The target is a bacterial transcriptional regulator of the DeoR/GlpR family, possibly a single domain of it. Its site combines a largely nonpolar helical patch with neighboring acidic side chains and exposed backbone. The binder is a nanobody, numbered sequentially along its chain, as is the target. All structures and binding outcomes here come from prediction, and none has been measured.

Target sequence: MSFAPEVTTIVVGGILRRRTSSLVDMLSPDMLRRLHIDVAFLSCRGFTFANGMMESDLREAQLKRAMAMAAQRTVALIDTSKFGQPYTASSLLPEEVDELITGDELAPDARAQLQELGIETEYV

Starting nanobody: QVQLVESGGGSAQPGGSLRLSCAVSGSISSIKRMGWFRQAPGKQRELVARILRAGGTTNYADSVKGRFTISRDNGWNTVYLQSNSLKPEDSAVYYCNVTTVNYELNSFLRYWGQGTQVTVSS

Modelled complex:
């Protein structure tokens, strides 16, 4: 791998920092499957009900997807401004999001769609 | 593959109780969460209750909070919905749902049962 971003295992409580190139190589999807992650807090650049959590970089989307698959519990952090904002690559499809935290100004139709998908949502 | 079989549906009087069960067979080690959805005629399918494998966190639709309880056995072979204080509005087909991880497909896979009817008479 020529580049790997910081692995965000706990977004609200902190960010794991990249230390070396060998650590960057270890954060591949295969390496993440070897880790025991209790909770992953994941953000995104945008969210649509067609494509879910989206990123502008395919590698970032793939890494976030691998984190969600490896974690025992995944919580999406998506402020209201990101709803309806499509980007290049999907990390998690809408039906793959378990829990979500967003702003209390989210429109009623978006709230209804989250409920239909079975996404546990907290409005803050 | 995961297969789901619901049972425990049927008729109840208002205020009554039913206990729904969903037997899960197949590759249960890959399960991330289980839940119950329901769909009344002419309405959208809606979440009723969900339980995460990790930590056992539960989530309920507002319409059933305090009346329904989701639970599971220790082996995750069966998920239950204890449905108390039933109302005519609870009449629907209830579907068991399981989400699994499939690393070869880089995907979460969702499985659905065929449904069990719950009818609460007036």
């Amino acid at each position: 791998m020529s580049f790997a971003p910081e692995v965000t295992t706990i977004v609200v409580g902190g960010i794991l920092r990249r230390r070396t190139s060998s650590l960057v190589d270890m954060l591949s999807p295969d390496m993440l499957r070897r880790l025991h992650i209790d909770v992953a807090f994941l953000s995104c650049r945008g969210f649509t009900f067609a494509n879910g959590m989206m990123e502008s970089d395919l590698r970032e989307a793939q890494l976030k997807r691998a984190m969600a698959m490896a974690a025992q519990r995944t919580v999406a952090l998506i402020d209201t401004s990101k709803f309806g904002q499509p980007y290049t690559a999907s990390s998690l499809l809408p039906e793959e999001v378990d829990e979500l935290i967003t702003g209390d100004e989210l429109a009623p139709d978006a709230r209804a769609q989250l409920q239909e998908l079975g996404i546990e949502t907290e409005y803050v | 593959q995961v297969q789901l079989v619901e049972s425990g549906g049927g008729s109840a009087q208002p205020g009554g109780s039913l206990r729904l069960s969903c037997a899960v067979s197949g590759s249960i080690s890959s399960i991330k969460r289980m839940g119950w959805f329901r769909q009344a005629p002419g309405k959208q399918r809606e979440l009723v209750a969900r339980i995460l494998r990790a930590g056992g966190t539960t989530n309920y639709a507002d319409s059933v909070k305090g009346r329904f309880t989701i639970s599971r056995d220790n082996g995750w072979n069966t998920v239950y919905l204890q449905s108390n204080s039933l109302k005519p509005e609870d009449s629907a087909v209830y579907y068991c749902n399981v989400t699994t991880v499939n690393y070869e497909l880089n995907s979460f896979l969702r499985y659905w049962g065929q449904g069990t009817q719950v009818t609460v008479s007036s």

At the start, the binder's CDR3 loop gathers around target Met69. In CDR1, Lys32 hydrogen-bonds to the backbone of target Ala68 and Ala71, and binder Arg33 forms a salt bridge with target Asp98. In CDR2, Arg50 bonds to the backbone of target Asp98 and Gly118. Every substitution below is made in the binder, on the running best.

The first design carries Asn106Phe and Phe108Tyr in CDR3, and predicted affinity increases greatly. Asn106 offered only a backbone hydrogen bond to target Arg65. Phenylalanine keeps it and adds packing against target Leu32, Gln62, Arg65, Ala66 and Met69. Tyr108 still touches target Met69, Leu92 and Glu96, trades Ala68 for Arg65, and bonds to the Met69 backbone. Covering more helical surface is a plausible explanation, although both substitutions may contribute. This becomes the running best.

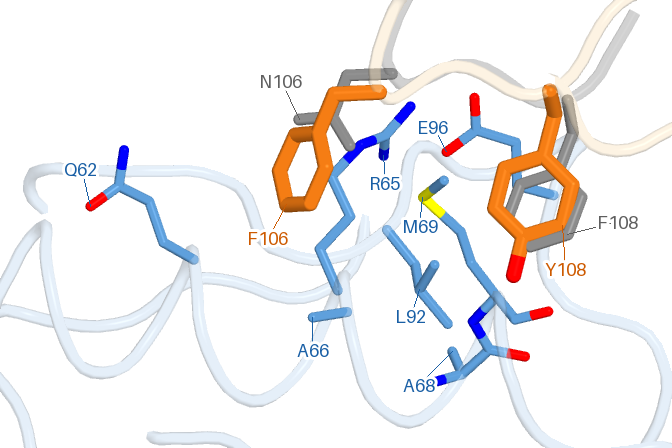
Asn106Phe and Phe108Tyr near target Arg65, Met69 and Glu96, with old side chains gray, new ones orange and target residues blue. Here and below, any dashes link polar atoms that lie close in one sampled model; some don't hold up in repeat predictions, and the text doesn't count them.

Asn102Ser, Tyr103Phe and Arg110Ser, all in CDR3, are together predicted to be helpful. Phe103 gives up tyrosine's bond to the target's Met69 backbone but still packs against target Pro29, Leu32, Arg33, Met69 and Ala70, so the hydroxyl seems dispensable. Position 102 only grazes Met69 either way, and position 110 loses target Glu95. These contacts do not explain the gain. All three substitutions carry forward.

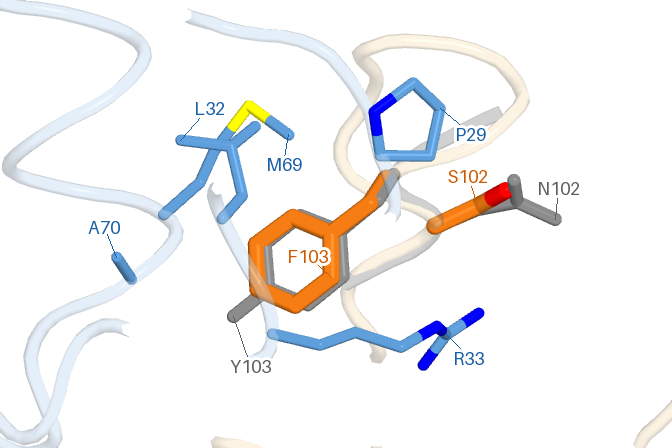
Tyr103Phe and Asn102Ser with target Pro29, Leu32, Arg33, Met69 and Ala70.

Next come Thr58Ser in CDR2 and Tyr108Arg, which the calculation strongly disfavors. No reliable binding arrangement emerges. Thr58 merely brushed target Glu120, whereas Tyr108 lay against target Arg65, Met69, Leu92 and Glu96. Exchanging that ring for a flexible positive side chain near Arg65 is the likelier cause.

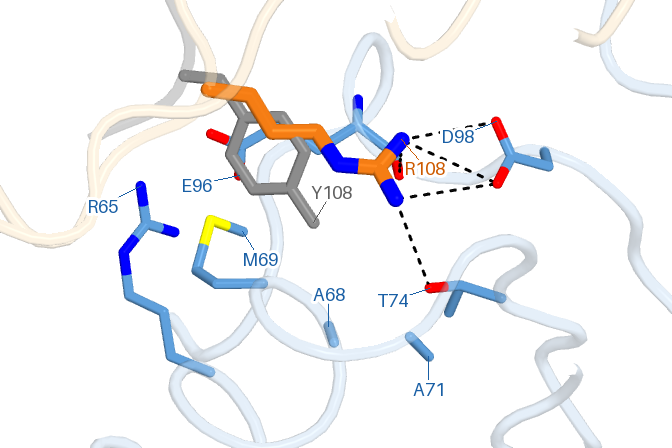
Tyr108Arg with target Arg65, Met69 and Glu96.

With Asn59Met in CDR2 and Phe106Asp, predicted affinity decreases sharply. Met59 packs against target Gln115, Gly118 and Glu120 but cannot keep asparagine's hydrogen bond to Glu120. Asp106 scarcely reaches target Arg65 and Met69, and Phe103 loses target Leu32. A negative charge near an arginine apparently does not replace a ring's broad contact.

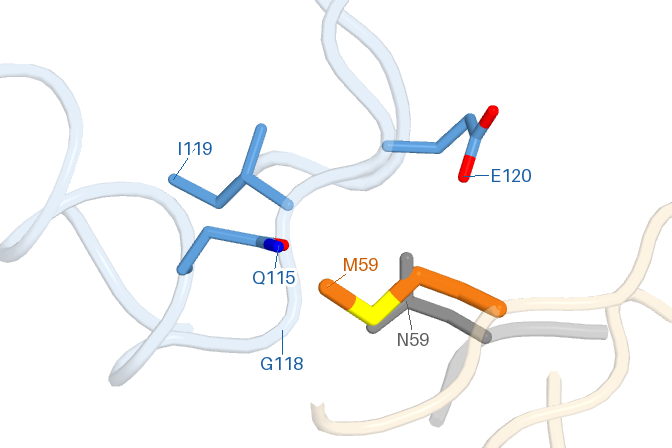
Asn59Met with target Gln115, Gly118 and Glu120.

The CDR1 pair Ile31Leu and Met34Ala is favored by the calculation and joins the running best. Neither position holds a steady contact with the target, before or after. New packing appears elsewhere: binder Lys32 meets target Met69, binder Arg33 meets Asp98, and binder Thr57 meets Glu120. The effect is probably indirect, perhaps a change in how the loop sits.

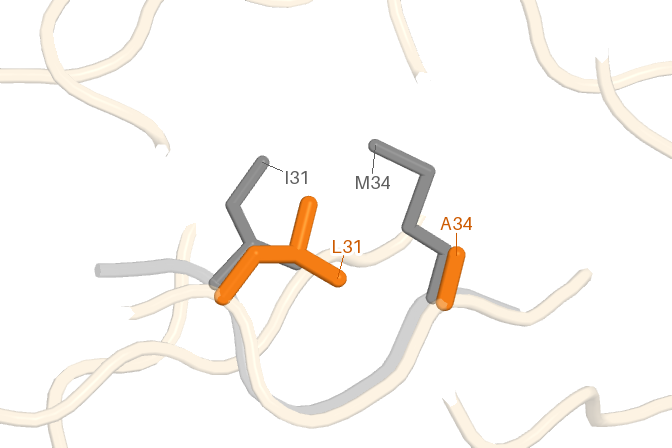
Ile31Leu and Met34Ala, with no target residue close enough to be drawn.

Combining Arg50Tyr, Phe103Arg and Ser107Gly is expected to hurt badly. The model cannot place this binder with confidence. Tyrosine is unlikely to reproduce Arg50's bonds to the backbone of target Asp98 and Gly118, and Arg103 would bring positive charge beside target Arg33. Ser107 only skimmed the target, though glycine could loosen CDR3. Any of these may matter.

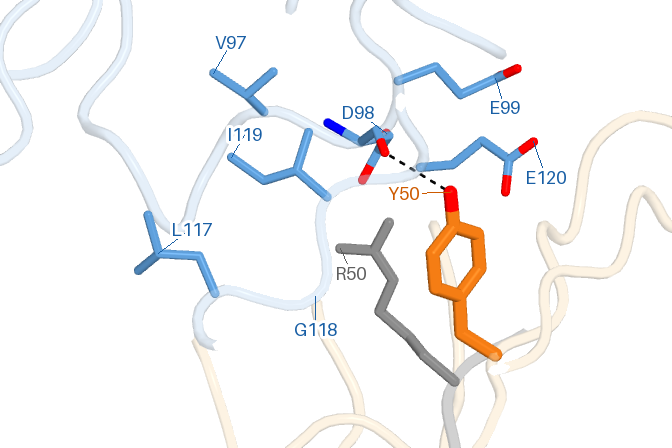
Arg50Tyr with target Asp98, Glu99 and Gly118.

Predicted affinity decreases with Thr57Glu in CDR2, Ser102Asn and Ser107Ala. Thr57 rested on target Glu120, while Glu57 finds no lasting partner, possibly because like charges repel. Positions 102 and 107 remain at the fringe of the interface, and Lys32 loses its packing on target Met69.

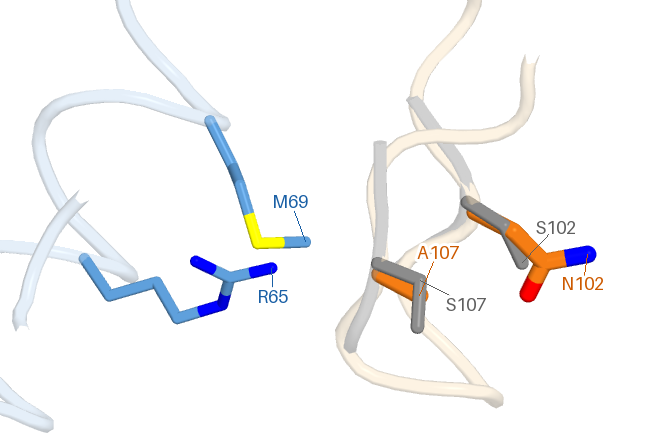
Ser107Ala and Ser102Asn with target Arg65 and Met69.

The set Leu52Ile, Ser102Asn and Phe106Met is predicted to be very harmful. In CDR2, Ile52 keeps leucine's contacts with target Asp98 and Glu99. Asn102 still only grazes target Met69. Met106 reaches target Leu32 and retains Ala66 and Met69, but stops packing on Gln62 and Arg65. Meanwhile Arg50 swaps a backbone bond from target Asp98 to Leu117. A flexible chain may cover this helix less well than a flat ring.

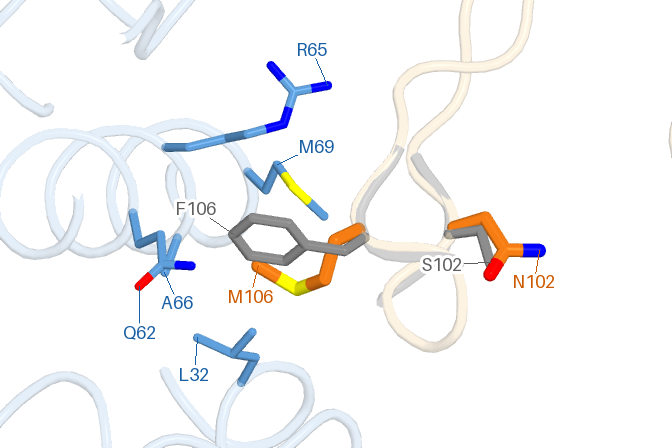
Phe106Met and Ser102Asn with target Leu32, Gln62, Arg65, Ala66 and Met69.

For Arg50Asp with Phe103Val, the calculation is strongly unfavorable. Asp50 cannot donate arginine's hydrogen bonds and loses steady contact, plausibly repelled by the acidic surface around target Asp98. The shorter Val103 keeps target Pro29, Leu32 and Arg33 but no longer reaches Met69 or Ala70. The whole binder shifts, and Lys32 loses its backbone bonds.

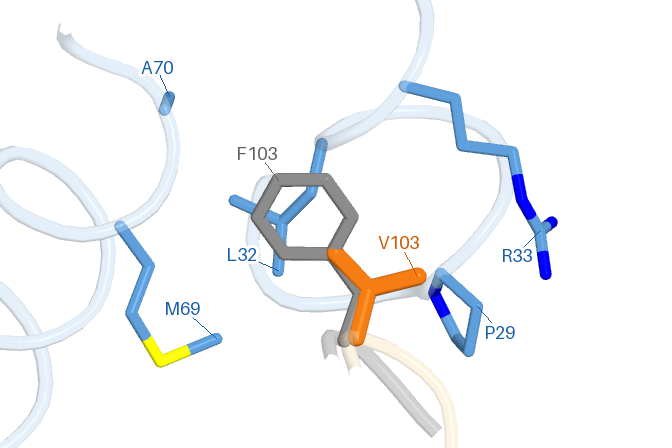
Phe103Val with target Pro29, Leu32, Arg33, Met69 and Ala70.

Another design introduces Asn59Arg, Val101Phe and Ser107Met, and predicted affinity falls steeply. Its placement on the target is uncertain. Asn59 had bonded to target Glu120, Val101 had packed on Met69, and Ser107 had lain just beside it. Each replacement is larger, so crowding is a reasonable guess, though no contacts confirm it.

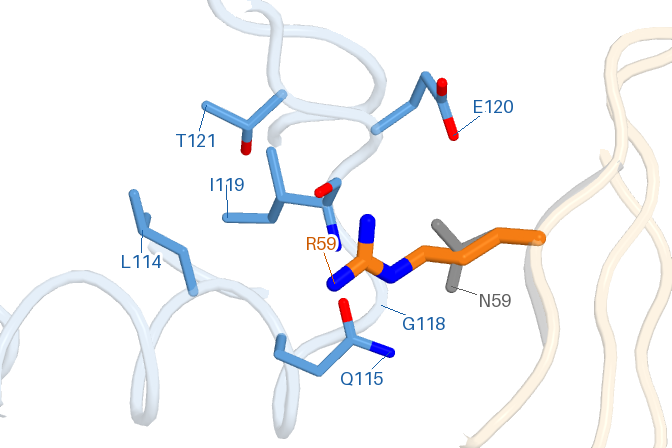
Asn59Arg, laid onto the earlier design's pose, with target Gln115, Gly118 and Glu120.

Lys32Arg with Tyr108Thr is expected to hurt considerably. Arg32 trades target Ala71 and Met69 for hydrogen bonds to Gln72 and Thr74 and a salt bridge with Asp98. Thr108 bonds to target Glu96 but gives up Arg65 and Leu92. Phe106 also loses target Gln62 and Met69. The new polar interactions seem not to repay the lost packing.

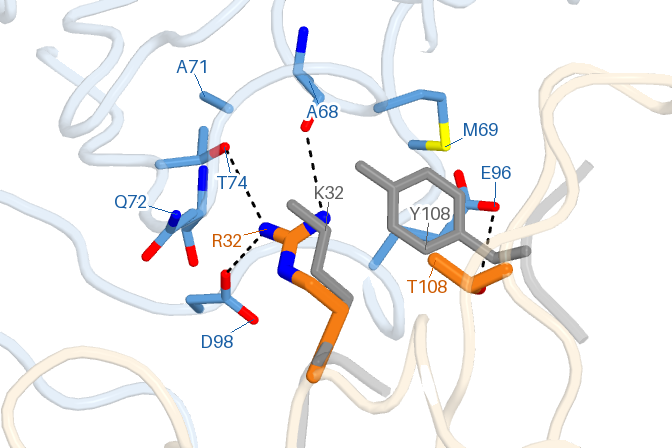
Lys32Arg and Tyr108Thr with target Met69, Gln72, Thr74, Glu96 and Asp98.

The calculation heavily disfavors Arg33Met, Thr58Asn and Phe103Ser. It yields no trustworthy complex. Methionine lacks the charge that paired binder Arg33 with target Asp98, and serine is too small to span the patch from target Pro29 to Ala70. Either loss could suffice, while Thr58 had hardly any contact to lose.

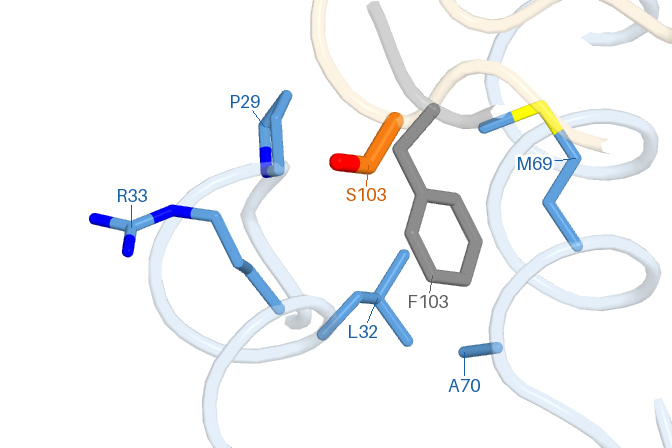
Phe103Ser with target Pro29, Leu32, Arg33, Met69 and Ala70.

When Lys32Asn accompanies Phe106Leu, predicted affinity decreases markedly. The short Asn32 only brushes target Ala71, losing lysine's backbone bonds. Leu106 retains target Arg65, Ala66 and Met69 but falls short of Gln62. Binder Arg33 and Arg50 also lose backbone bonds to target Glu95 and Asp98, respectively, suggesting that these polar anchors depend on their neighbors.

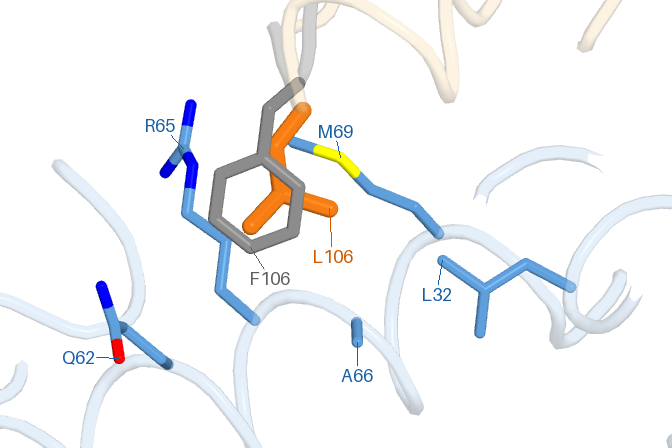
Phe106Leu with target Gln62, Arg65, Ala66 and Met69.

Leu52Tyr, Ala54Gln and Tyr108Val are jointly predicted to do substantial harm. Tyr52 leaves target Asp98 and Glu99 for Arg73. Its CDR2 neighbor Gln54 gains hydrogen bonds to target Asp38 and Gln72. Val108, like threonine, packs on target Met69 and Glu96 but misses Arg65 and Leu92. Once more, added hydrogen bonds do not appear to offset thinner packing.

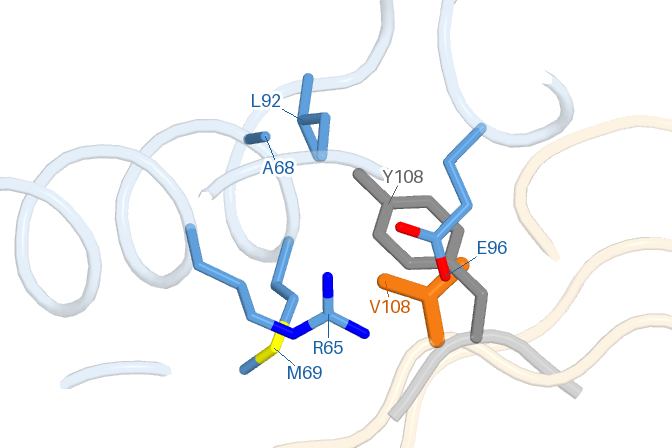
Tyr108Val with target Arg65, Met69, Leu92 and Glu96.

Ser102Thr paired with Phe106Trp is disfavored by the calculation. Thr102, like serine, only grazes target Met69. Trp106 keeps target Gln62 and Ala66 and reaches Leu27, but no longer packs on Arg65 or Met69. The predicted loss is milder than in the designs with aspartate, methionine or leucine here. That fits a preference for an aromatic ring, although the accompanying substitutions differ.

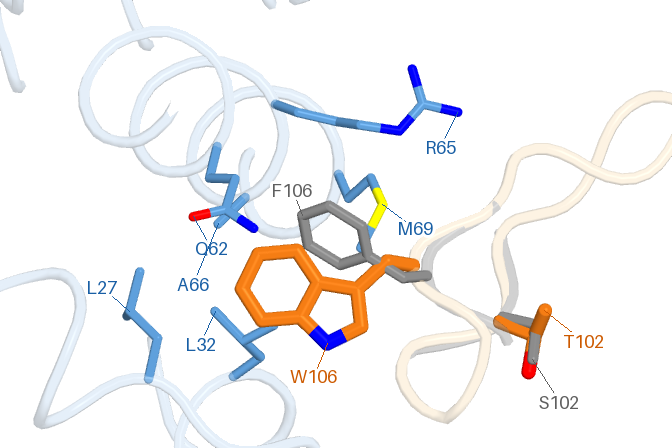
Phe106Trp and Ser102Thr with target Leu27, Gln62, Ala66 and Met69.

A design with Leu52Tyr and Phe103Tyr shows a large decrease in predicted affinity. Tyr103 packs against the same target residues as phenylalanine. Tyr52 holds target Asp98 but loses Glu99, while binder Ala54 loses target Arg73, and Thr57 and Asn59 lose their packing and hydrogen bond, respectively, with target Glu120. The damage clusters in CDR2, which points to the bulkier residue at 52.

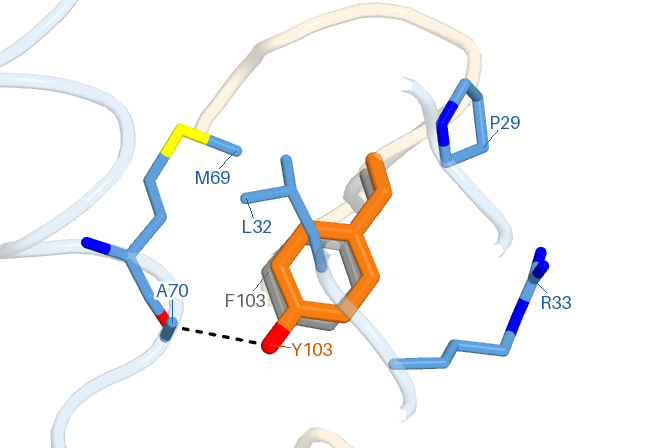
Phe103Tyr with target Pro29, Leu32, Arg33, Met69 and Ala70.

Joining Lys32Glu to Leu52Tyr is expected to hurt severely. No dependable binding mode is found. Glutamate cannot donate lysine's hydrogen bonds to the backbone of target Ala68 and Ala71, and would put negative charge near Asp98. Tyr52 has already accompanied large predicted losses, so the charge reversal cannot be blamed alone.

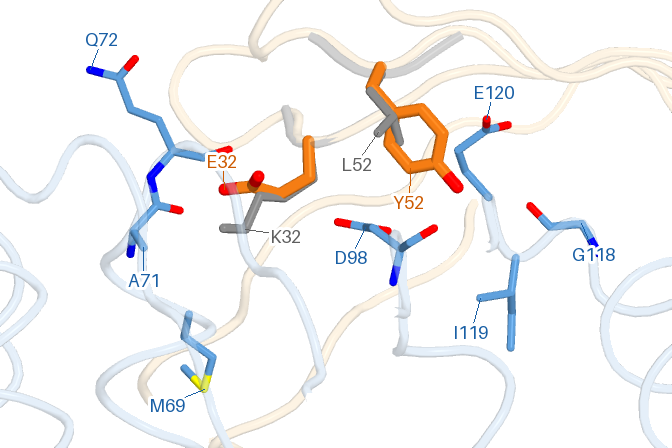
Lys32Glu and Leu52Tyr, laid onto the earlier design's pose, with target Ala71, Gln72 and Asp98.

Thr57Asn, Ser102Ala and Tyr108His together are predicted to be highly harmful. Asn57 moves off target Glu120 and only skims Arg73 and Glu99, while Ala102 has no steady contact. His108 bonds to target Glu96 but loses Arg65, Met69 and Leu92, and Asn59 loses its bond to target Glu120. The smaller, more polar ring seems a poor cover for this surface.

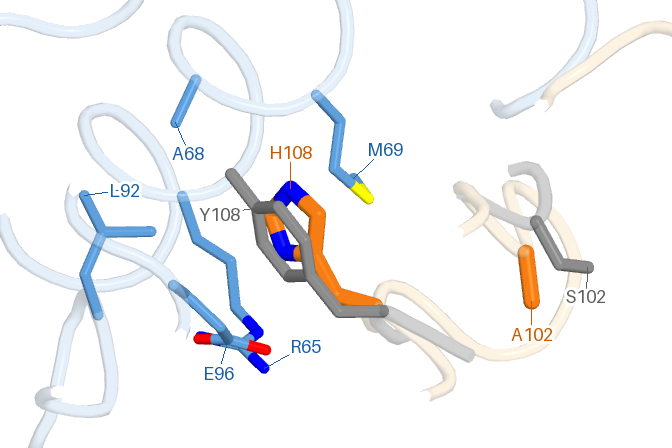
Tyr108His and Ser102Ala with target Arg65, Met69, Leu92 and Glu96.

The best design overall carries Ile31Leu, Met34Ala, Asn102Ser, Tyr103Phe, Asn106Phe, Phe108Tyr and Arg110Ser. Its predicted affinity is far above that of the starting nanobody, and its interface is modelled with confidence.

Final nanobody: QVQLVESGGGSAQPGGSLRLSCAVSGSISSLKRAGWFRQAPGKQRELVARILRAGGTTNYADSVKGRFTISRDNGWNTVYLQSNSLKPEDSAVYYCNVTTVSFELFSYLSYWGQGTQVTVSS

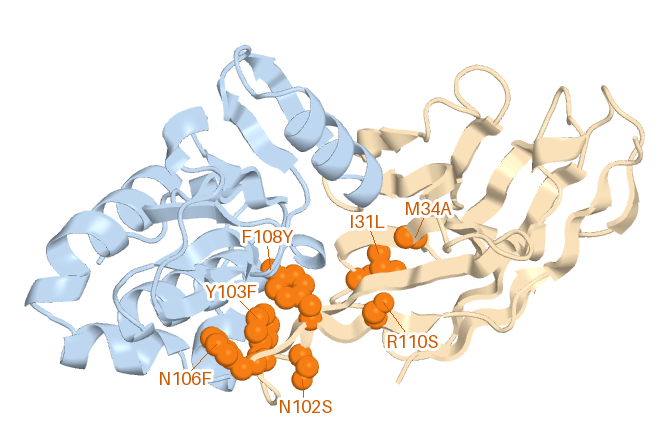
The whole final complex, with the target pale blue, the binder pale orange and side chains that differ from the start as orange spheres.

The predictions favor a binder that surrounds target Met69 with aromatic rings: phenylalanine at 103 toward target Pro29 and Leu32, phenylalanine at 106 along Gln62 to Ala66, and tyrosine at 108 reaching Leu92 and Glu96. Beside this packing they favor positively charged hydrogen-bond donors, with binder Lys32 and Arg50 engaging exposed backbone and binder Arg33 pairing with target Asp98. In CDR2, they favor keeping Leu52 against target Asp98 and Glu99, and the compact, neutral Thr57 and Asn59 by Glu120.

The calculation disfavors designs that shrink or charge the CDR3 rings, put acidic residues at 32, 50 or 57, add bulk at 52, or exchange broad packing for extra polar bonds. Every design changes several positions at once, so these preferences are inferences from the pattern as a whole.